# An antibody Fv against a Bacillales LSM domain protein

The target, an LSM domain-containing protein from Bacillales: MGKKGPICKFLKDYIDNEVTVTLYTGQVVSGKLVKIKDGLVVLLEAEIISPFVAESLTIVKCEDIAIVTIQTSDFNDDDDDDDDD

The starting Fv, heavy and light variable domains: VH: EVQLQESGPSLVKPSQTLSLTCSVTGDSVTSRSWSWIRKFPGNKLEYMGYISALGNAGYHPSLKSRISITRDTSKNQHYLQLSSVTTEDTATYYCANRMGEYWGEGTLVTVSA VL: DIVLTQSPATLSVTPGDSVSLSCRASQSIIMLLHWYQQKSHESPRLLIKYADTLESGIPSRFSGSGSGTDFTLSINSVETEDFGMYFCQQLFTQIHTFGGGTKLEIK

Computed backbone of the complex, before any changes:
């Protein structure tokens, strides 16, 4: 397995997570990250904004990814016990 | 715990239409893609076709003229219809999700003159 | 059409042996290959996803490798419950075709 730049190295920790990638073309693809191998990213049930298509598998080259967006629900931990309102 | 169960006739006469139902529990039929696969005598598997989460179907080229895969979202079921069957369609029929993680128990269908 | 050729057709082994099963694709399918086991009177069981990812609940003696056209399923120290049929399946095209299978049997 060769190096595929920092974005795909970062993404390896998010296997089985919903991820959103923005390509250098401007396309935005969201889906479950199921595999990274050989410079390729595999997304399950990915949505592509235009046209809208719910595909089984969508393949993206690591080198074509400009931006990665990960929703981090576990880090939005406001302390409910400290609220006086 | 997605579970799949095939149901339908075990004996079909040549030239008739084979109709099978896959009942899905533990998941919505609209949440993923589903496949029909059959196993022939001699342990050969054939991927027959699929229905996507959006309800679009695709079929093996050798079956396109006589296969239909559909679904009923209110019953959480998907269906296989194979028309004009011959004895060569005798097989165990499975439903599965398209990624192959969950399989029904399979149902043997015999086509006999 | 993508053809998957599995070899050997039959592999006879003694429990405890380590074995490798081959699946060759007629064109590159990148890493989009799954491996299944099917024992007599059972449904297929997914073992390996995307060439080399072990499915949850599958014993670690199973492993997969390969990319492109050449793929291998390895079983380290075969156990008696491992005998049966093994199939590869490609997911590169919309119609997810299977290989012809390898029968793993007791010597």
């Amino acid at each position: 397995m060769g190096k595929k730049g920092p974005i795909c190295k970062f993404l390896k920790d998010y296997i089985d997570n919903e991820v959103t990638v923005t390509l250098y073309t401007g396309q935005v693809v969201s889906g479950k990250l199921v595999k990274i191998k050989d410079g390729l990213v595999v997304l399950l049930e990915a949505e592509i904004i235009s046209p809208f298509v719910a595909e089984s598998l969508t393949i993206v080259k690591c080198e074509d990814i400009a931006i990665v967006t990960i929703q981090t629900s576990d880090f939005n931990d406001d302390d409910d016990d400290d609220d006086d309102d | 715990e997605v579970q799949l169960q095939e149901s339908g006739p075990s004996l079909v006469k040549p030239s008739q239409t084979l109709s099978l139902t896959c009942s899905v529990t533990g998941d919505s039929v609209t949440s993923r893609s589903w496949s029909w696969i059959r196993k022939f005598p001699g342990n050969k598997l054939e991927y027959m076709g699929y229905i996507s989460a959006l309800g679009n179907a695709g079929y093996h080229p050798s079956l396109k003229s006589r296969i239909s895969i559909t679904r009923d979202t209110s019953k959480n079921q998907h269906y296989l219809q194979l028309s004009s069957v011959t004895t060569e369609d005798t097989a165990t029929y499975y439903c599965a999700n398209r990624m192959g993680e969950y399989w029904g128990e399979g149902t043997l269908v015999t086509v006999s003159a | 059409d993508i053809v998957l050729t599995q070899s050997p057709a039959t592999l006879s082994v003694t429990p405890g042996d380590s074995v490798s099963l081959s699946c060759r694709a007629s064109q590159s399918i990148i890493m989009l290959l799954h491996w299944y086991q099917q024992k007599s009177h059972e449904s297929p069981r997914l073992l390996i996803k995307y060439a080399d990812t072990l499915e949850s609940g599958i014993p670690s003696r199973f492993s997969g490798s390969g990319s492109g056209t050449d793929f291998t399923l390895s079983i380290n120290s075969v156990e008696t419950e491992d005998f049966g049929m093994y199939f590869c399946q490609q997911l590169f095209t919309q119609i997810h075709t299977f290989g012809g299978g390898t029968k793993l049997e007791i010597k």

The site combines a strand surface with an adjoining loop. On the target's strands, hydrophobic Val34, Leu40, Val42, Leu44, Leu57 and Ile59 lie alongside the basic pair Lys35 and Lys37, and the light chain covers most of this ground. The heavy chain meets the target's Leu44, Ser56 and Leu57, and reaches the loop at Phe52 and Ala54.

All structures and outcomes here are computed, and none has been measured. Numbering runs sequentially along each chain, not by an antibody convention. Each step is made on the working design, the best so far, and compared with it.

## The light chain on the strands

For step 1, consider light D52W, which is predicted to worsen binding greatly. Light Asp52, in CDR-L2, forms salt bridges with the target's Lys35 and Lys37. Tryptophan removes the negative charge and adds a bulky ring, and the variant has no reliable pose. Lost charge pairing is a likely cause, though crowding could contribute. The starting Fv remains the working design.

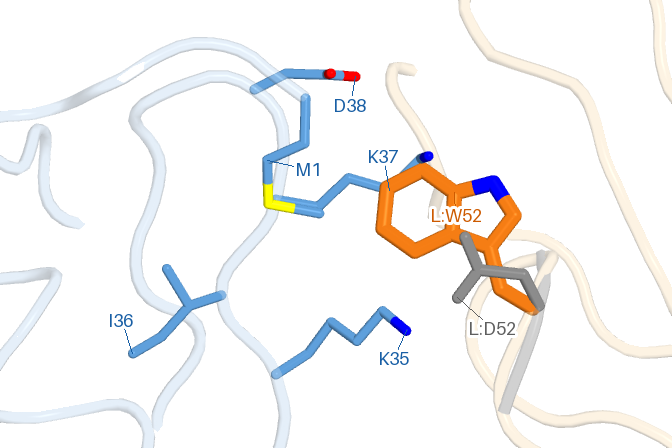
Light D52W laid onto the earlier design's pose near target Lys35, Lys37 and Asp38, with the old side chain gray, the new one orange and target residues blue. These views use one predicted model apiece and draw its polar contacts as dashes; the text goes by what most predictions agree on, which may be fewer bonds.

With light Y50W and light L91I installed in step 2, the Fv is predicted to be an inferior binder. Light Trp50 keeps the tyrosine's packing on target Val34 and Lys35 and adds Leu57, which light position 91 touches as either leucine or isoleucine. But the pose shifts: heavy Arg98 loses its packing on target Ser56, heavy Met99 on Leu57, and light Leu32 on Ile59. A local gain appears to be paid for elsewhere, and the pair is dropped.

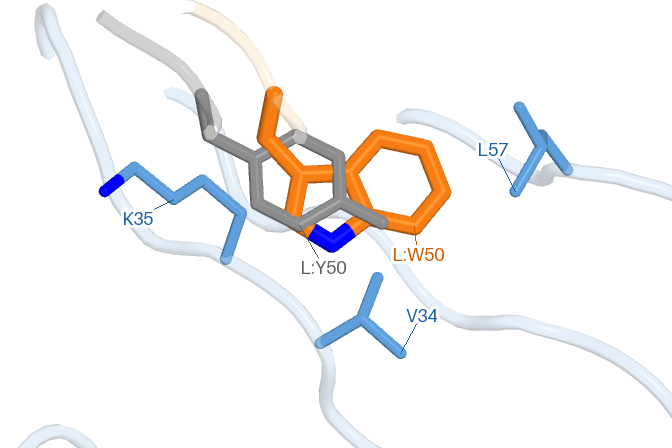
Light Y50W with target Val34, Lys35 and Leu57.

## The heavy chain on the loop

In step 3, the variant carrying heavy S52N and heavy R98Y is expected to bind more tightly than the working design. Heavy Ser52, in CDR-H2, has no stable contact, whereas the longer asparagine hydrogen-bonds to the backbone of target Pro51 and Val53 and packs on Val53. In CDR-H3, heavy Arg98 gives up its hold on target Ser56, and the tyrosine lies against Ala54 and Glu55.

The pose shifts as well. Heavy Ser33 now packs on target Ala54 and makes a backbone hydrogen bond to Glu55, and heavy Tyr50 bonds to the backbone of Phe52. In exchange, heavy Leu54 leaves target Ala54 and light Ile30 slips from Leu40. A loop offers backbone groups that are not paired within a sheet, and satisfying them plausibly explains the gain. This step cannot divide the credit, and both mutations enter the working design.

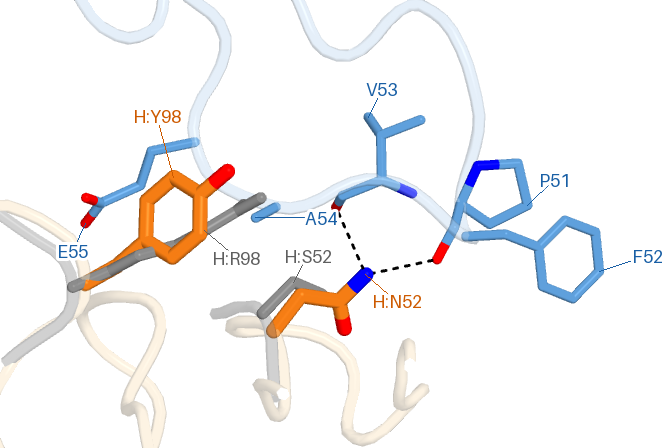
Heavy S52N and R98Y beside target Pro51 through Glu55, with the old binder laid onto the new pose.

In step 4, the combination of heavy N52G and heavy M99D seems to hurt predicted binding. Glycine has no side chain to bond to the loop, and position 99 trades a methionine on target Leu57 for an aspartate on Leu44, a poor partner for a charge. As the pose shifts, heavy Ser33 moves from target Ala54 and Glu55 to Glu45 and Ser56, and heavy Tyr50 loses its bond to Phe52, although heavy Leu54 gains packing there. Either mutation could be responsible, and neither is kept.

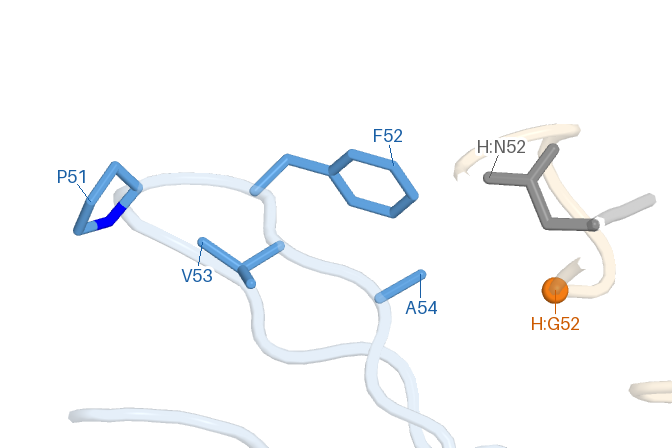
Heavy N52G with target Pro51, Phe52, Val53 and Ala54.

For step 5, take heavy Y50W with heavy N52W, a pair predicted to weaken binding sharply. Heavy Tyr50 bonds to the backbone of target Phe52 and packs on Val53 and Ala54, but its replacement makes no lasting contact. Heavy Trp52 packs on target Ala54 and Glu55 without the asparagine's hydrogen bonds. Heavy Leu54 and Asn56 lose target Pro51, and heavy Ser33 loses its packing on Ala54, though light Ile30 regains Leu40. Extra aromatic surface looks like a poor substitute for well-placed polar groups, and the working design stands.

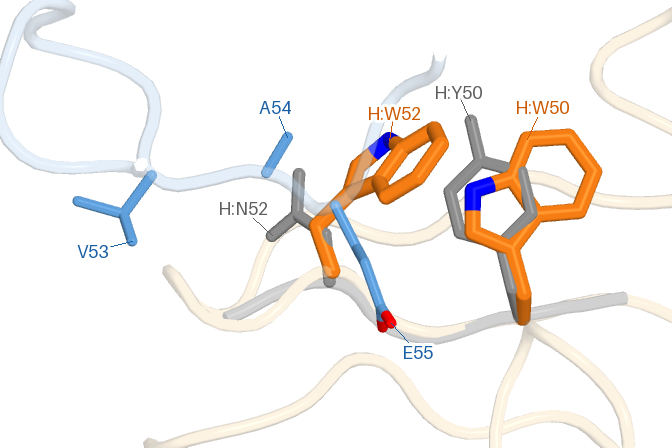
Heavy Y50W and N52W near target Val53, Ala54 and Glu55, with the old binder laid onto the new pose.

With heavy Y50H and light I30L in place for step 6, the Fv is modelled as a far poorer binder. Histidine is shorter than tyrosine and may not reach the target's Phe52 backbone. The leucine replaces a CDR-L1 isoleucine that only grazes target Leu40 and Ile59. No dependable pose emerges to separate their effects, and both are discarded.

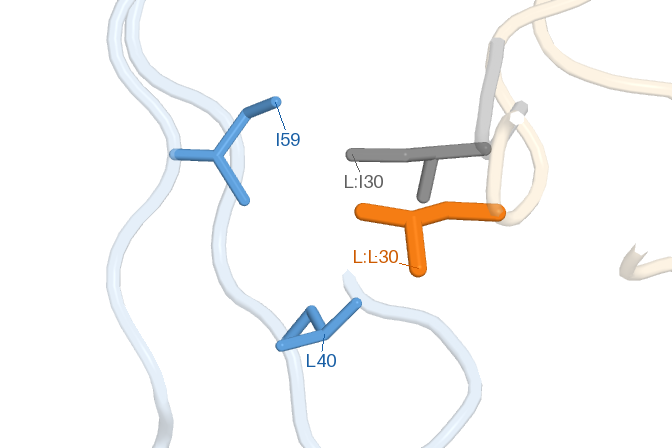
Light I30L with target Leu40 and Ile59.

The heavy V29I variant of step 7 is predicted to bind about as tightly as the working design. Neither side chain at this CDR-H1 position makes steady contact with the target, so the added methylene has little to act on. Valine stays.

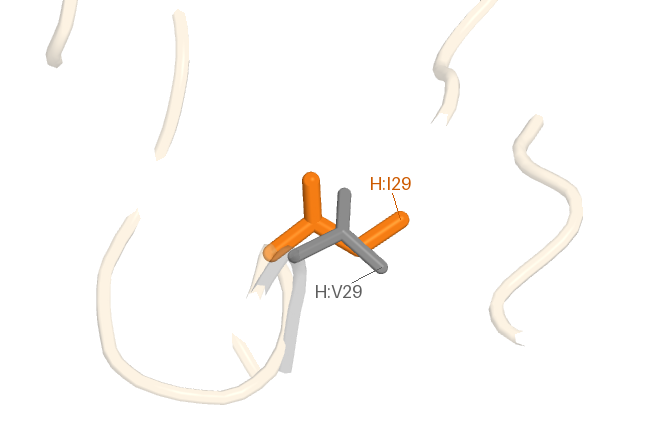
Heavy V29I, with no target residue close enough to be drawn.

The heavy Y50G change in step 8 appears to do heavy damage to computed binding. Removing the ring and hydroxyl ends this position's contacts with target Phe52, Val53 and Ala54. The loss also spreads: heavy Asn52 gives up its bonds to the Pro51 and Val53 backbone, gaining only packing on Ala54, and heavy Leu54 leaves Pro51. This single mutation suggests that the tyrosine holds the loop where its neighbours can engage it, consistent with the tryptophan and histidine variants. Heavy Tyr50 is retained.

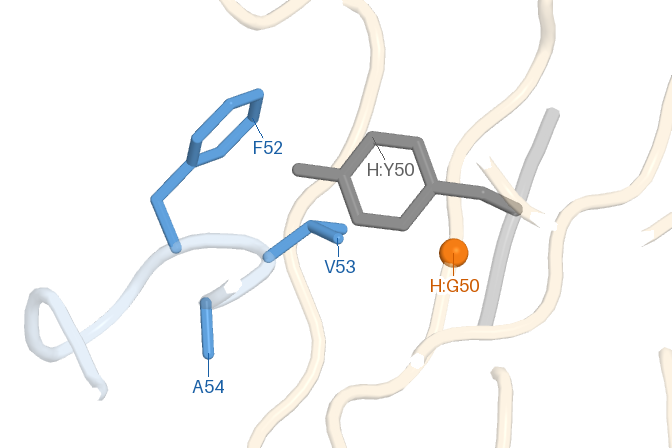
Heavy Y50G with target Phe52, Val53 and Ala54.

## CDR-H3 and the lysine pair

For step 9, consider heavy Y98R with light D52T, which together are expected to worsen binding severely. The first puts the original arginine back in place of the ring on target Ala54 and Glu55. The second replaces the carboxylate facing target Lys35 and Lys37 with a small neutral group. The complex cannot be placed with confidence. Because threonine adds little bulk, the result fits a need for charge at light position 52, but the arginine confounds that reading. Neither is carried forward.

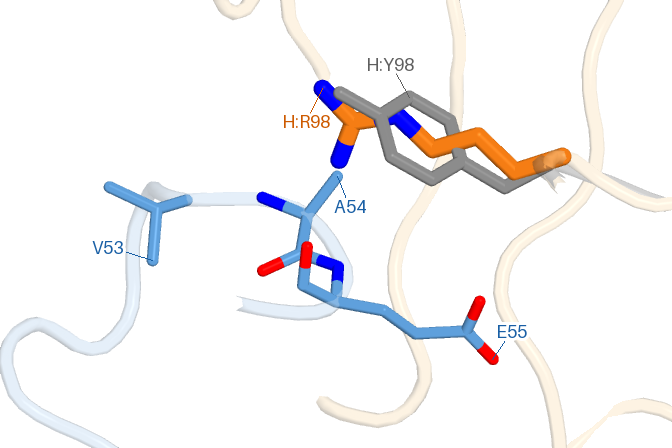
Heavy Y98R laid onto the earlier design's pose, with target Val53, Ala54 and Glu55.

With heavy Y98M alone in step 10, the Fv is predicted to be a weaker binder. Methionine packs on target Ser56 instead of Ala54 and Glu55, and the pose shifts. Heavy Ser33 trades its packing on Ala54 and its backbone bond to Glu55 for bonds to target Glu45, while heavy Tyr50 loses its bond to Phe52. Light Ile30 recovers Leu40, apparently without making up the difference. The tyrosine stays, and it seems to support contacts well beyond its own.

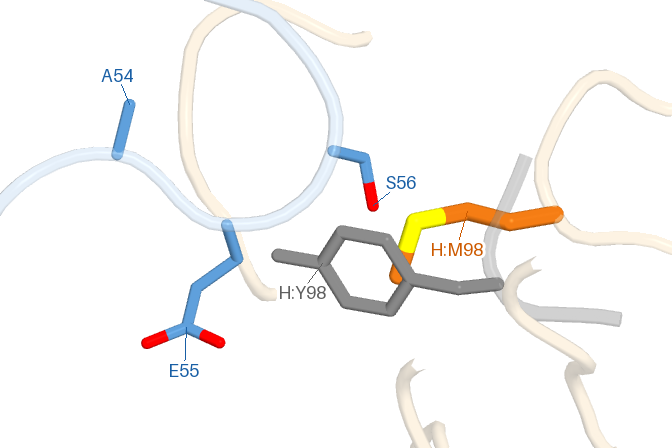
Heavy Y98M with target Ala54, Glu55 and Ser56.

The heavy Y98L variant of step 11 is expected to bind much less tightly than the working design. Leucine also settles on target Ser56, with the same losses at heavy Ser33 and Tyr50 and the same recovery at light Ile30. Ser33 finds no new partner this time, which may account for the larger drop. Hydrophobicity alone seems insufficient at position 98, where the broad tyrosine ring may set how the loop is seated. The mutation is dropped.

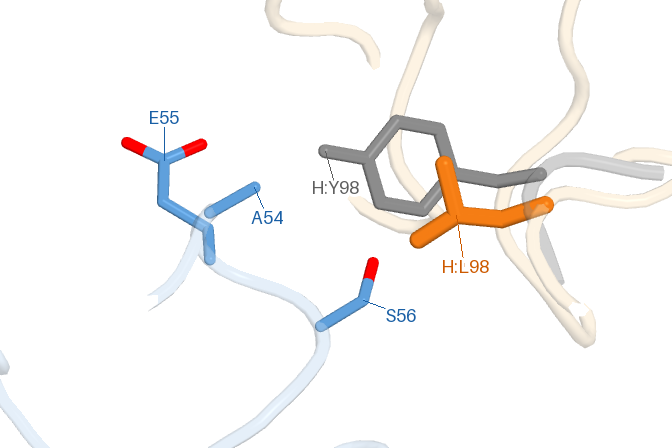
Heavy Y98L with target Ala54, Glu55 and Ser56.

## The CDR1 and CDR2 loops across the site

In step 12, pairing heavy N56L with light Y50G seems to hurt predicted binding badly. Heavy Asn56 bonds to the backbone of target Pro51 and packs on Phe52, and a leucine side chain cannot make that bond. Glycine strips away the light-chain ring that now covers target Val34, Lys35 and Leu57. With both chains altered and no credible pose, the cost cannot be apportioned. The working design is unchanged.

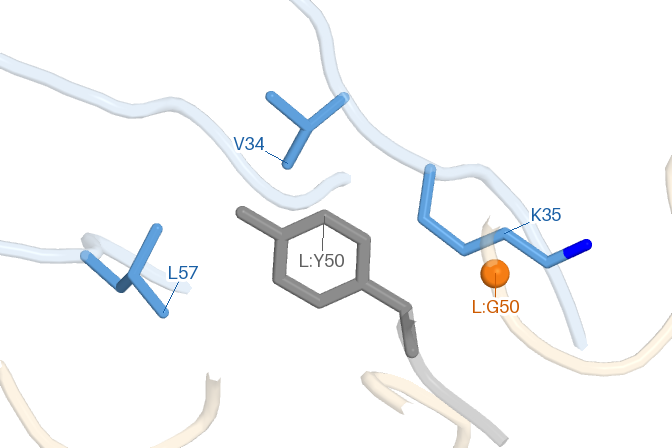
Light Y50G with target Val34, Lys35 and Leu57.

For step 13, take light I30Y, which is predicted to improve binding. Where the isoleucine only brushes target Leu40 and Ile59, tyrosine packs against both. Its longer, flatter side chain probably spans a gap left by the shift in step 3 and covers exposed hydrophobic surface. The only contact lost is that of light Met31 with target Lys35. As the sole mutation it earns the credit, and it joins the working design.

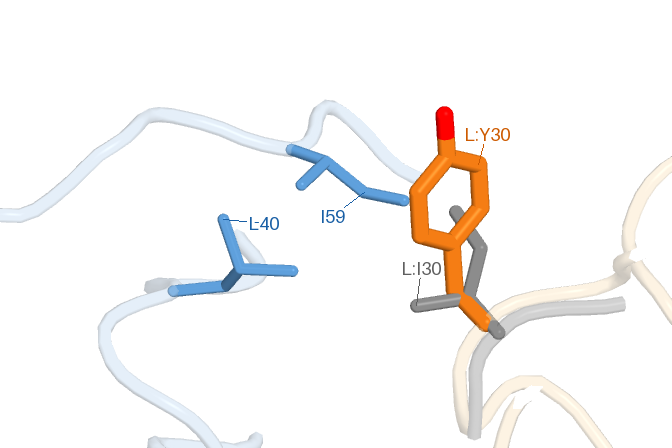
Light I30Y with target Leu40 and Ile59.

With heavy S33A and heavy N52W installed in step 14, the model gives a greatly inferior binder. Heavy Ser33 packs on target Ala54 and bonds to Glu55 through both backbone and side chain, and alanine lacks the hydroxyl. Tryptophan again displaces the asparagine that bonds to the target's Pro51 and Val53 backbone. No trustworthy pose is found. Lost polar contacts with the loop are a reasonable explanation, and the pair is set aside.

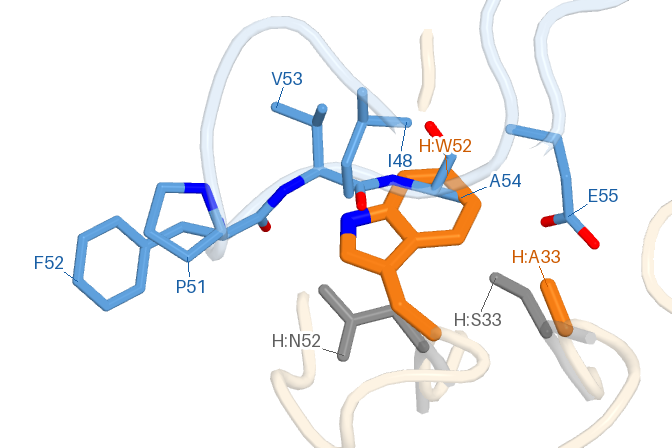
Heavy S33A and N52W laid onto the earlier design's pose, with target Ile48 and Pro51 through Glu55.

In step 15, the variant with heavy R32H and heavy Y98V is predicted to bind far less tightly. Heavy Arg32 makes only glancing contact with target Glu55, while the short, branched valine replaces the ring on Ala54 and Glu55. The pose is too uncertain to read. The methionine and leucine results make position 98 the stronger suspect, though losing a positive charge near a glutamate could also matter. Neither mutation is kept.

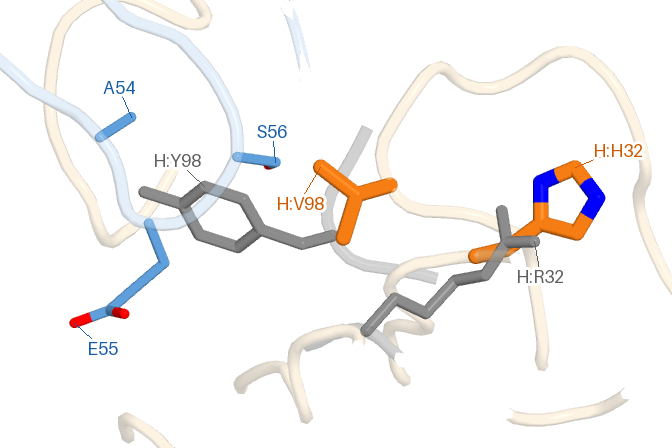
Heavy R32H and Y98V with target Ala54, Glu55 and Ser56.

The combination of heavy N56Y and light Y30E in step 16 appears to hurt computed binding. Heavy Tyr56 packs on target Pro51 and Phe52 but lacks the asparagine's bond to the backbone. Light Glu30 keeps Ile59, loses Leu40, and brings a charge to that hydrophobic patch of the target. Each could carry a cost, and the working design stands.

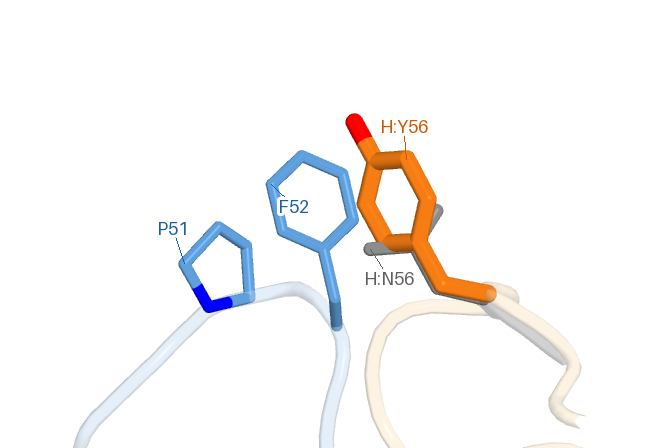
Heavy N56Y with target Pro51 and Phe52.

For step 17, consider heavy L54F, which is expected to worsen binding greatly. The leucine rests on target Pro51, whereas phenylalanine lies against Glu45, Glu47 and Ala54. The ring thus leaves a nonpolar partner for largely acidic surroundings, which may be unfavourable, although the contacts do not fully explain so large a drop. Leucine stays.

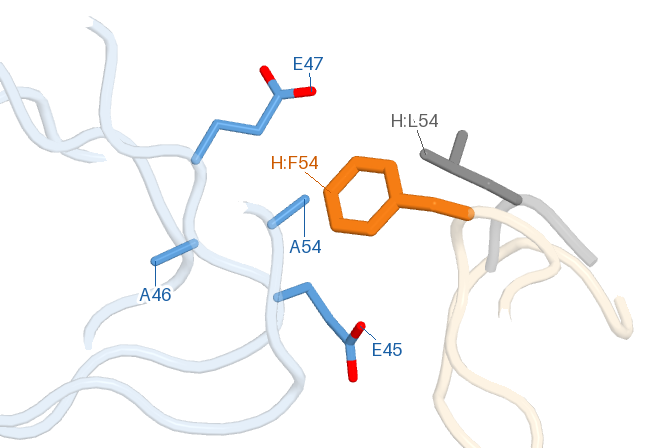
Heavy L54F near target Glu45, Ala46, Glu47 and Ala54, with the old binder laid onto the new pose.

With heavy N56R and light M31L installed in step 18, the Fv is predicted to be a much poorer binder. Arginine packs on target Pro51 and Phe52 but, like tyrosine, makes no bond to the backbone. Light Met31 reaches target Lys37, Leu40 and Val42, while the shorter, branched leucine keeps only Lys37. A new backbone hydrogen bond from light Gly66 to target Lys37 does not appear to compensate, and both mutations are discarded.

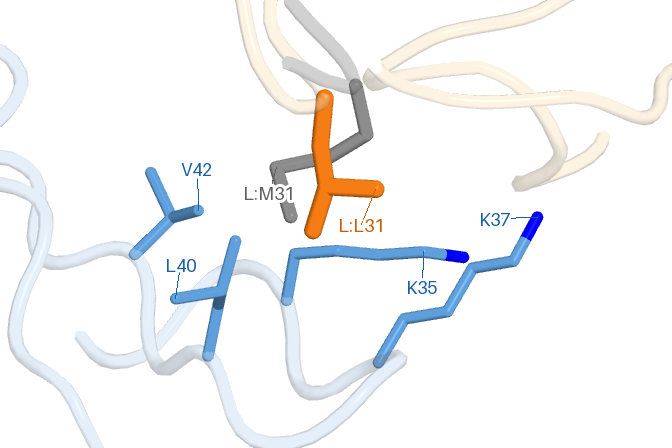
Light M31L with target Lys35, Lys37, Leu40 and Val42.

## The interface as a whole

The best design is the one from step 13, carrying heavy S52N, heavy R98Y and light I30Y. It is predicted to bind far better than the starting Fv, with moderate confidence in the modelled interface.

Its sequence: VH: EVQLQESGPSLVKPSQTLSLTCSVTGDSVTSRSWSWIRKFPGNKLEYMGYINALGNAGYHPSLKSRISITRDTSKNQHYLQLSSVTTEDTATYYCANYMGEYWGEGTLVTVSA VL: DIVLTQSPATLSVTPGDSVSLSCRASQSIYMLLHWYQQKSHESPRLLIKYADTLESGIPSRFSGSGSGTDFTLSINSVETEDFGMYFCQQLFTQIHTFGGGTKLEIK

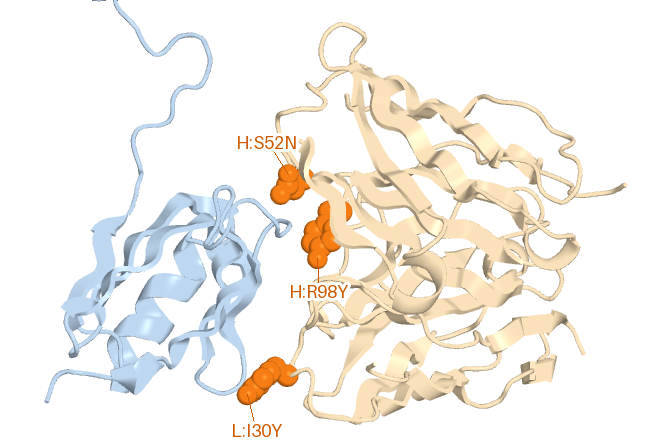
The whole final complex, with the target pale blue, the binder pale orange and side chains that differ from the start as orange spheres.

On the target's loop from Pro51 to Glu55, the predictions favor precise hydrogen bonding backed by packing. Single mutations support tyrosine at heavy positions 50 and 98, and leucine over phenylalanine at heavy 54. They sit among heavy Asn52 and Asn56, which bond to the target backbone, and heavy Ser33, which bonds to Glu55, although these residues were only ever changed in pairs of mutations.

On the strands, the predictions favor side chains long enough to cover the target's hydrophobic surface, most clearly light Tyr30 on Leu40 and Ile59. With less direct evidence, they also favor light Met31 on Leu40 and Val42, light Tyr50 on Val34 and Leu57, and heavy Met99 on Leu57. The target's Lys35 and Lys37 appear to want a carboxylate, supplied by light Asp52.

The modelled outcomes argue against removing that charge, putting acids on the hydrophobic patch, replacing heavy Tyr98 with an aliphatic residue, or trading the hydrogen bonds to the loop for bulk.